# Shaping a minibinder against a lasso peptide biosynthesis B2 protein

Our target is the lasso peptide biosynthesis B2 protein from Candidatus Sulfomarinibacter, or possibly one domain of it.

Target sequence: MQAKEPTTLRNQISRFNPVDIALFLSALGLARRAQRVRRVPVPEVVEDIAARGGGGRDHPVPRVELAAVRASTRWRLWFGGFDTCLIRSLVLGGLLAGRGEVMLNIGFRPGEEQPSIDGHAWVTVDGNPVGADGDLARERYTRVLTVAFLRGSGEK

We start from this 78-residue minibinder: MSEEEKKKLYEDFKENLKEYVKEYGDGPVPNGFSEKEIFEIYVKIIKVYRKRGLYNREHKKRLLYYMLKFLRFILGDR

Computed backbone of the complex, before any changes:
């Protein structure tokens, strides 16, 4: 949080968006948990993240994506963690959990050097790719794994 | 892909997977996933390569290794 200047409170309020700050802090927590994908199977990480996510489900996707990207970038810069399409997608999907059918998708395409493969991860909401990683995936990758960000139906 | 071709591919897959595990240590097969599930992904990759005219039988083992390396990265195995 940046310091406030009392004489221009209206201008500072318009520059600080409490929603964006709350989304960023939530996304940071999810980015930390997403790092577990280095040693824990993806479905288990998705389950954990979905249980602790949902904070962005009522906000416009571009706003939520910005928070996810910022958090993933800051996690790498602060702690040397991974900031990949998988990490971004885990955080974005986690924030959107509860917004209908939110899925993590992992796919591939042939790489530039044969026979290599080029992998990608992205989020869909009700079957529609979302965010920059989703836009990249629209017509270029073949999906091989799909995992849902599920929240408990009881919400206890 | 014919059932006979798929059966032969599965036997090749099992041999190459065993060799991969020996070379790279415990398991490209992650917790909670089966050998069959990994094979289905492999079949899907081969079909895509064939459809694009990029499939080469001589690269079959290498393609499997690239796939396993990709899954290891995604599934958190270093």
């Amino acid at each position: 949080m940046q310091a406030k200047e009392p004489t221009t409170l209206r201008n500072q309020i318009s520059r600080f968006n409490p929603v964006d700050i709350a989304l960023f802090l939530s996304a940071l927590g999810l980015a930390r948990r997403a790092q577990r994908v280095r040693r824990v199977p993806v479905p288990e990480v998705v389950e954990d993240i979905a249980a602790r996510g949902g904070g962005g489900r009522d906000h416009p996707v571009p706003r939520v994506e910005l928070a996810a990207v910022r958090a993933s970038t800051r996690w790498r810069l602060w702690f040397g963690g991974f900031d990949t399409c998988l990490i971004r997608s885990l955080v974005l999907g986690g924030l959107l959990a509860g917004r209908g059918e939110v899925m993590l998708n992992i796919g591939f395409r042939p790489g530039e050097e044969q026979p290599s493969i080029d992998g990608h991860a992205w989020v869909t909401v009700d079957g529609n790719p979302v965010g920059a990683d989703g836009d990249l995936a629209r017509e270029r990758y073949t999906r091989v794994l799909t995992v849902a960000f599920l929240r408990g139906s009881g919400e206890k | 892909m014919s059932e006979e071709e798929k059966k032969k591919l599965y036997e090749d897959f099992k041999e190459n997977l065993k060799e991969y595990v020996k070379e790279y240590g415990d398991g490209p097969v992650p917790n909670g996933f089966s050998e069959k599930e990994i094979f289905e992904i492999y079949v899907k990759i081969i079909k895509v390569y064939r459809k694009r005219g990029l499939y080469n039988r001589e690269h079959k083992k290498r393609l499997l290794y690239y796939m396993l390396k990709f899954l290891r990265f995604i599934l958190g195995d270093r």

The site on the target includes hydrophobic strand residues, among them Ile106, Phe108, Ile117 and Val144, and a loop carrying Gln114 and Pro115. It also takes in the stretches from Val37 to Pro43 and from Phe82 to Leu86.

Our structures are computed rather than measured, so every effect on binding is a prediction.

## Trial 1: His59→Tyr/Leu75→Val

We begin with the binder carrying His59→Tyr/Leu75→Val, which is predicted to outperform the starting design. Both swaps sit in binder helix 3. Histidine rests on the target's Pro115, and the larger tyrosine also reaches Gln114. Position 75 trades the target's Val42 for Val37, while binder Phe33 leaves target Leu145. We cannot credit either swap alone, and both enter our best design so far, the incumbent.

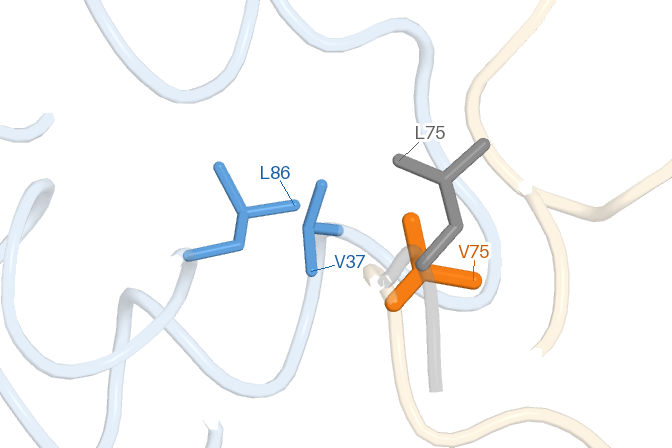
Leu75→Val near target Val37 and Leu86, with the old binder laid onto the new pose, the old side chain gray, the new one orange and target residues blue. These views use one predicted model apiece and draw its polar contacts as dashes; the description keeps to bonds found in a majority of the models.

## Trial 2: Asn31→Arg

With Asn31→Arg, predicted binding comes out about equal to the incumbent's. This loop asparagine lies against the target's Arg38 and Arg39 and hydrogen-bonds to the Arg38 backbone. Arginine finds no lasting partner, perhaps because like charges repel. The contacts don't explain why that costs so little. We keep asparagine.

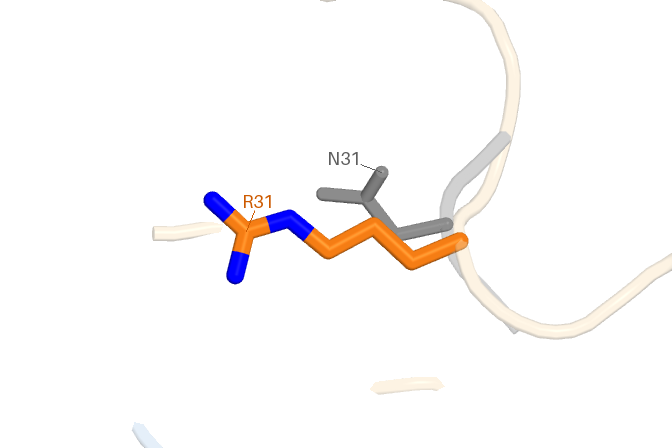
Asn31→Arg, with the old binder laid onto the new pose and no target residue close enough to draw.

## Trial 3: Val48→Ile

If we test Val48→Ile, it is expected to come out far ahead of the incumbent. Both side chains reach from helix 2 to the target's Phe108, Pro110 and Thr142, but isoleucine's extra carbon probably fills the space better. Binder Phe33, Ile41 and Tyr49 also pick up target Ile106, Phe108 and Gln114, respectively. We carry Ile48 forward.

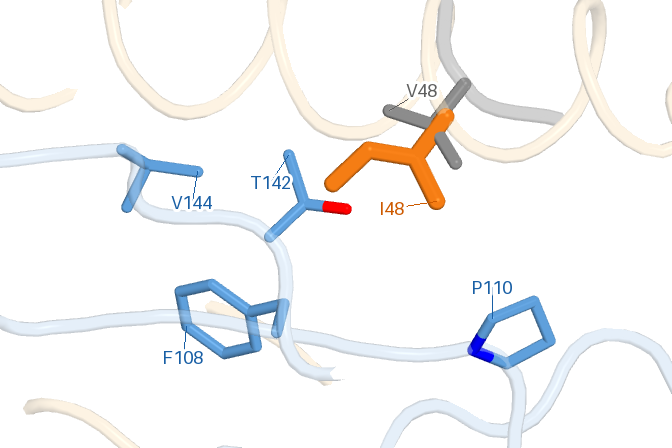
Val48→Ile among target Phe108, Pro110, Thr142 and Val144.

## Trial 4: Ile74→Leu

Following Ile74→Leu, modelled binding is reduced. This helix 3 position keeps its backbone hydrogen bond to the target's Thr84 and its contact with Leu86, and even adds Ile106. However, binder Phe70 loses target His120, so the different branching may disturb nearby packing. Isoleucine stays.

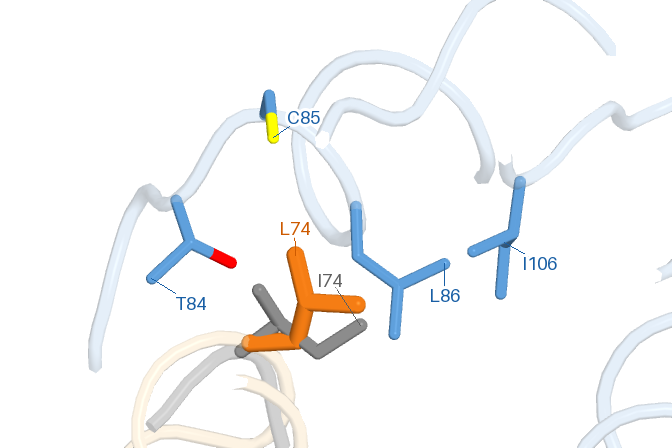
Ile74→Leu beside target Thr84, Cys85, Leu86 and Ile106.

## Trial 5: Ile48→Asn

Once Ile48→Asn is in the sequence, predicted affinity is far lower. Asparagine still touches the target's Phe108 and hydrogen-bonds to Thr142, but gives up isoleucine's packing against Pro110 and Thr142. Binder Ile41 also loses target Phe108. A hydrogen bond seems poor compensation for hydrophobic fit here, and we keep Ile48.

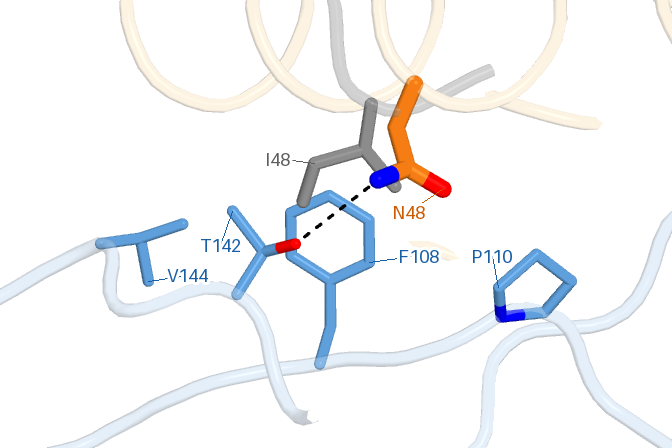
Ile48→Asn among target Phe108, Pro110, Thr142 and Val144.

## Trial 6: Phe33→Leu/Lys44→Glu

For the Phe33→Leu/Lys44→Glu variant, computed affinity declines. The loop phenylalanine reaches the target's Val42 and Ile106, whereas leucine settles against nothing. In helix 2, glutamate still touches target Val144 but lacks lysine's hydrogen bond to its backbone, which a carboxylate cannot donate. Either loss could be responsible, and we take neither swap.

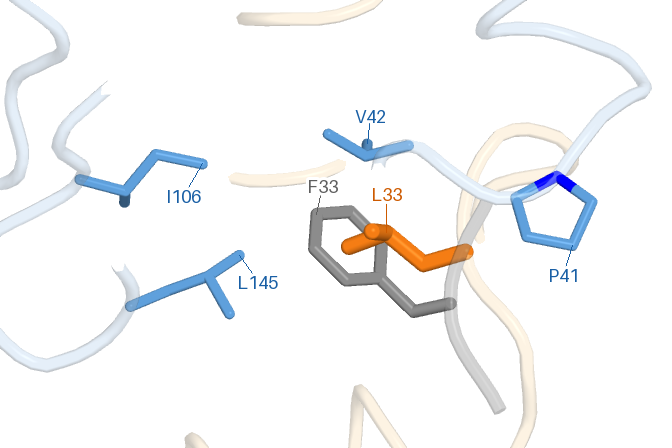
Phe33→Leu near target Pro41, Val42, Ile106 and Leu145.

## Trial 7: Ile74→Leu/Gly76→Ser

Now take the binder carrying Ile74→Leu/Gly76→Ser, which is predicted to underperform the incumbent by a wide margin. Leucine again touches the target's Leu86 and Ile106, but the backbone hydrogen bond to Thr84 disappears. Just past helix 3, serine loses glycine's backbone bond to target Arg38 and only grazes Arg38 and Phe82. The pair fares worse than Leu74 alone, suggesting that this loop needs glycine's backbone freedom. The incumbent stands.

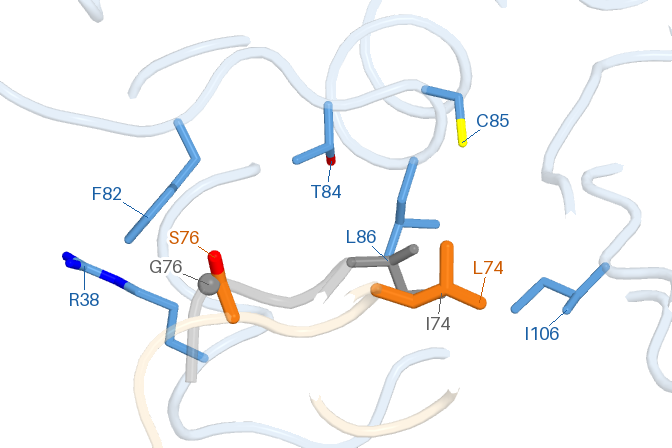
Ile74→Leu/Gly76→Ser with target Arg38, Phe82, Thr84, Leu86 and Ile106.

## Trial 8: Leu63→Tyr/Phe70→Arg

With Leu63→Tyr/Phe70→Arg, predicted binding comes out far weaker. In the incumbent's helix 3, Leu63 meets target Pro115, and Phe70 lies against target Phe108, Gly119 and His120. The variant cannot be placed reliably, so we have no new contacts to read. Burying a charge or crowding the proline could each do harm, and we drop both swaps.

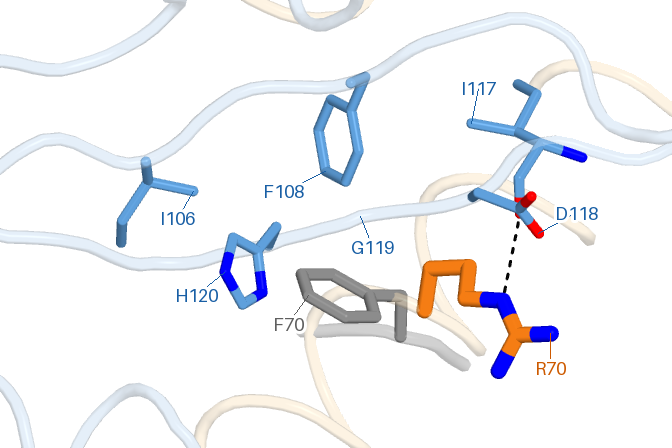
Phe70→Arg with target Ile106, Phe108, Ile117, Gly119 and His120.

## Trial 9: Asn31→Tyr/Phe73→Thr

If we try Asn31→Tyr/Phe73→Thr, it is expected to fall behind the incumbent. Tyrosine touches the target's Arg38 and Arg39 but lacks asparagine's hydrogen bond to the Arg38 backbone. In helix 3, the small threonine hardly reaches target Thr84, where phenylalanine rests. Arginine at position 31 loses the same bond without clear cost, which hints at position 73 but doesn't isolate it. Neither swap stays.

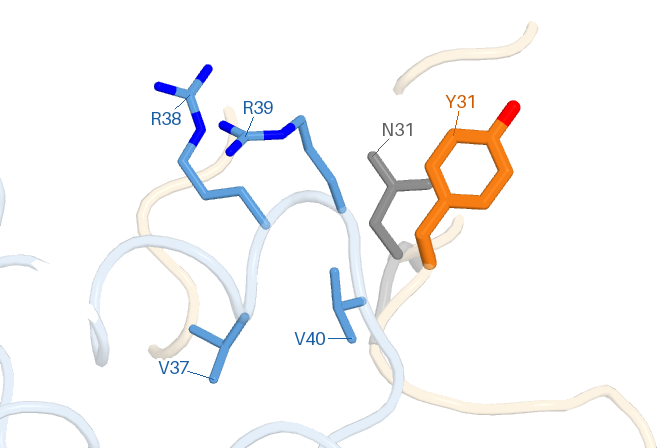
Asn31→Tyr beside target Val37, Arg38, Arg39 and Val40.

## Trial 10: Gly32→Ala

Following Gly32→Ala, modelled binding is greatly enhanced. Either residue makes a backbone-to-backbone hydrogen bond with the target's Val42. The gains appear nearby, as binder Pro28 meets target Arg38 and binder Phe33 regains target Leu145. Alanine is less flexible than glycine and may hold this loop in a shape that fits. Ala32 joins the incumbent.

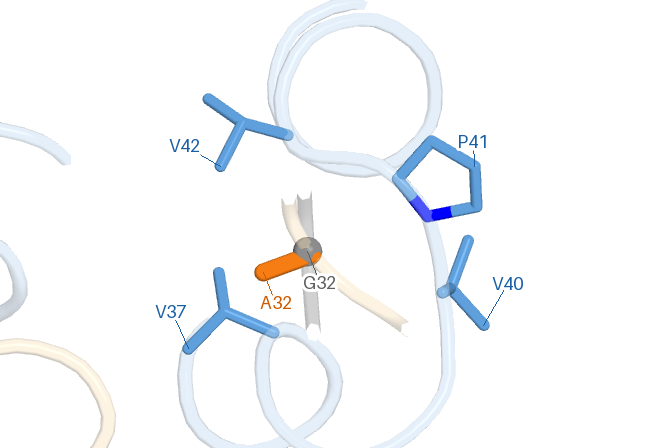
Gly32→Ala beside target Val37, Val40, Pro41 and Val42.

## Trial 11: Asp77→Gly

Once Asp77→Gly is in place, predicted affinity is essentially unchanged. The aspartate, in the binder's tail, only brushes target Arg38, and glycine makes no consistent contact. There seems little to lose here, and the incumbent remains.

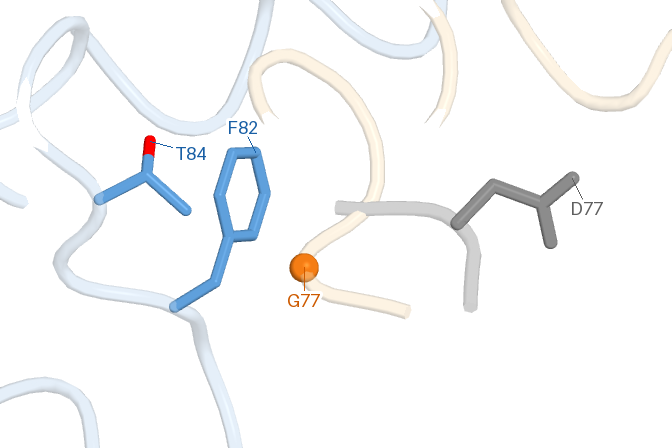
Asp77→Gly near target Phe82 and Thr84, with the old binder laid onto the new pose.

## Trial 12: Ile45→Leu/Asp77→Gly

For the Ile45→Leu/Asp77→Gly variant, computed affinity holds steady. In helix 2, leucine meets the target's Phe108 and Ile117 as isoleucine does, though binder Tyr49 loses the latter. Position 77 skims target Arg38 before and after. Position 45 apparently accepts either branching pattern, but we adopt neither swap.

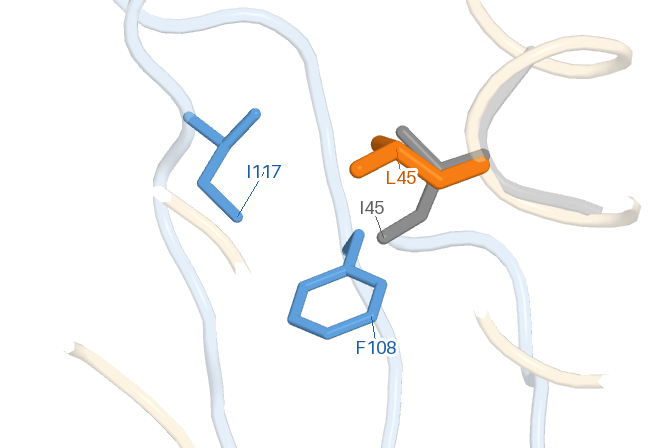
Ile45→Leu beside target Phe108 and Ile117.

## Trial 13: Phe73→Tyr

Next comes the binder carrying Phe73→Tyr, which is predicted to roughly match the incumbent. Either ring rests on the target's Thr84, and the added hydroxyl finds no new partner on the target. We keep phenylalanine.

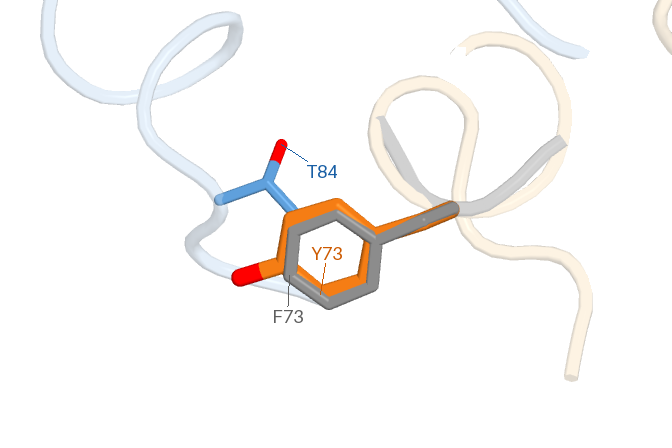
Phe73→Tyr beside target Thr84.

## Trial 14: Leu63→Gly/Val75→Phe

With Leu63→Gly/Val75→Phe, modelled binding comes out much weaker. Glycine gives up the target's Pro115, scarcely reaches Ile117 and may loosen binder helix 3. Phenylalanine keeps target Val37 and adds Val42 and Leu86, but loses valine's backbone bond to Arg38. Binder Asn31 and Ala32 lose their hydrogen bonds to the target too, so the bulky ring may displace their loop. Either swap could be at fault, and both are discarded.

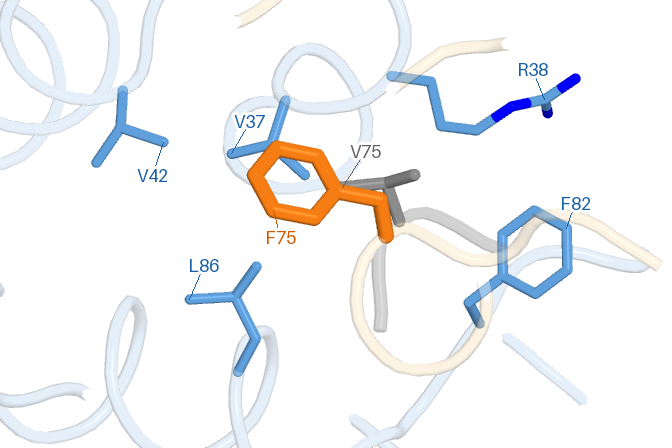
Val75→Phe among target Val37, Arg38, Val42, Phe82 and Leu86.

## Trial 15: Ile41→Met

If we test Ile41→Met, it is expected to come out level with the incumbent. Both hydrophobic side chains reach from helix 2 to the target's Phe108 and Val144. Gains and losses elsewhere may cancel: binder Leu63 picks up target Ile117, for example, while binder Tyr49 lets it go. Isoleucine stays.

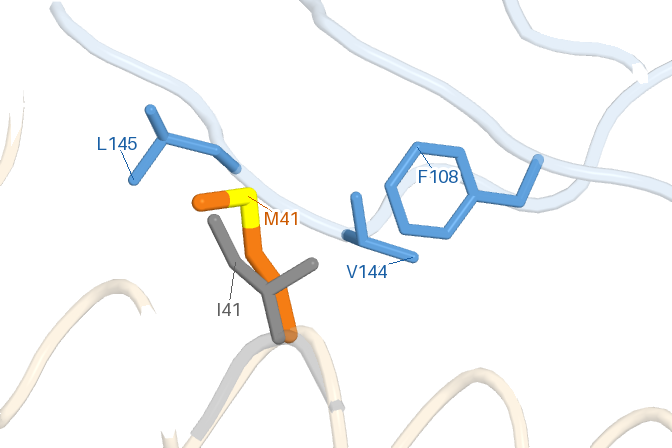
Ile41→Met near target Phe108, Val144 and Leu145.

## Trial 16: Tyr59→Trp

Following Tyr59→Trp, predicted binding is reduced. Both rings touch the target's Gln114 and Pro115. Some contacts form elsewhere, but in binder helix 2, Lys44 loses its hydrogen bond to target Val144, Ile48 leaves target Pro110, and Tyr49 leaves target Gln114. The larger ring may shift how that helix sits. We keep tyrosine.

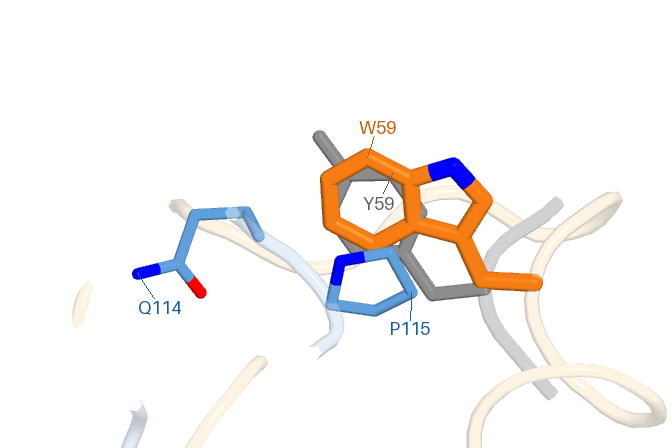
Tyr59→Trp beside target Gln114 and Pro115.

## Gly32→Ala/Val48→Ile/His59→Tyr/Leu75→Val

These swaps together give our best design, which has a confidently modelled interface and is predicted to bind far better than the start.

Final sequence: MSEEEKKKLYEDFKENLKEYVKEYGDGPVPNAFSEKEIFEIYVKIIKIYRKRGLYNREYKKRLLYYMLKFLRFIVGDR

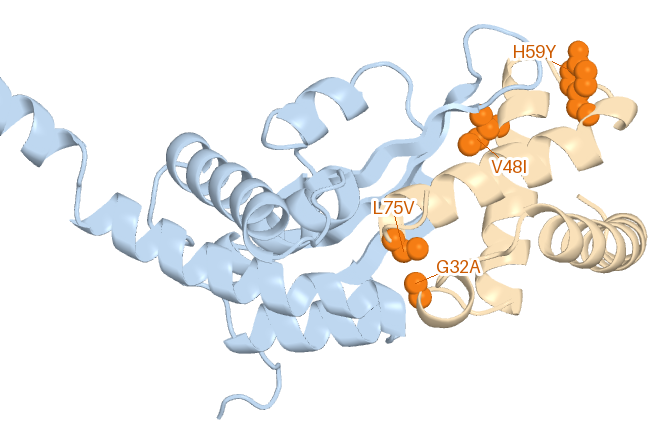
The final complex, with the target pale blue, the binder pale orange and side chains that differ from the start as orange spheres.

So what does this target want? The predictions favor hydrophobic side chains around its Phe108, supplied by binder positions 41, 45, 48, 67 and 70. Isoleucine is the best residue tried at 48, while 41 tolerates methionine and 45 appears to tolerate leucine. Binder tyrosines 49, 59 and 66 join Leu63 around the target's Pro115, and either phenylalanine or tyrosine at binder position 73 suits target Thr84.

Near the target's Arg38 and Val42, the predictions favor small binder residues that preserve backbone hydrogen bonds: Ala32, Val75 and Gly76.

In the binder, they disfavor polar asparagine at 48, leucine at 74 and bulky tryptophan at 59. Paired swaps warn, less specifically, against shrinking Phe33 or Phe73, reversing the charge at 44, replacing Leu63 with glycine or tyrosine, charging position 70, and enlarging 75 or 76.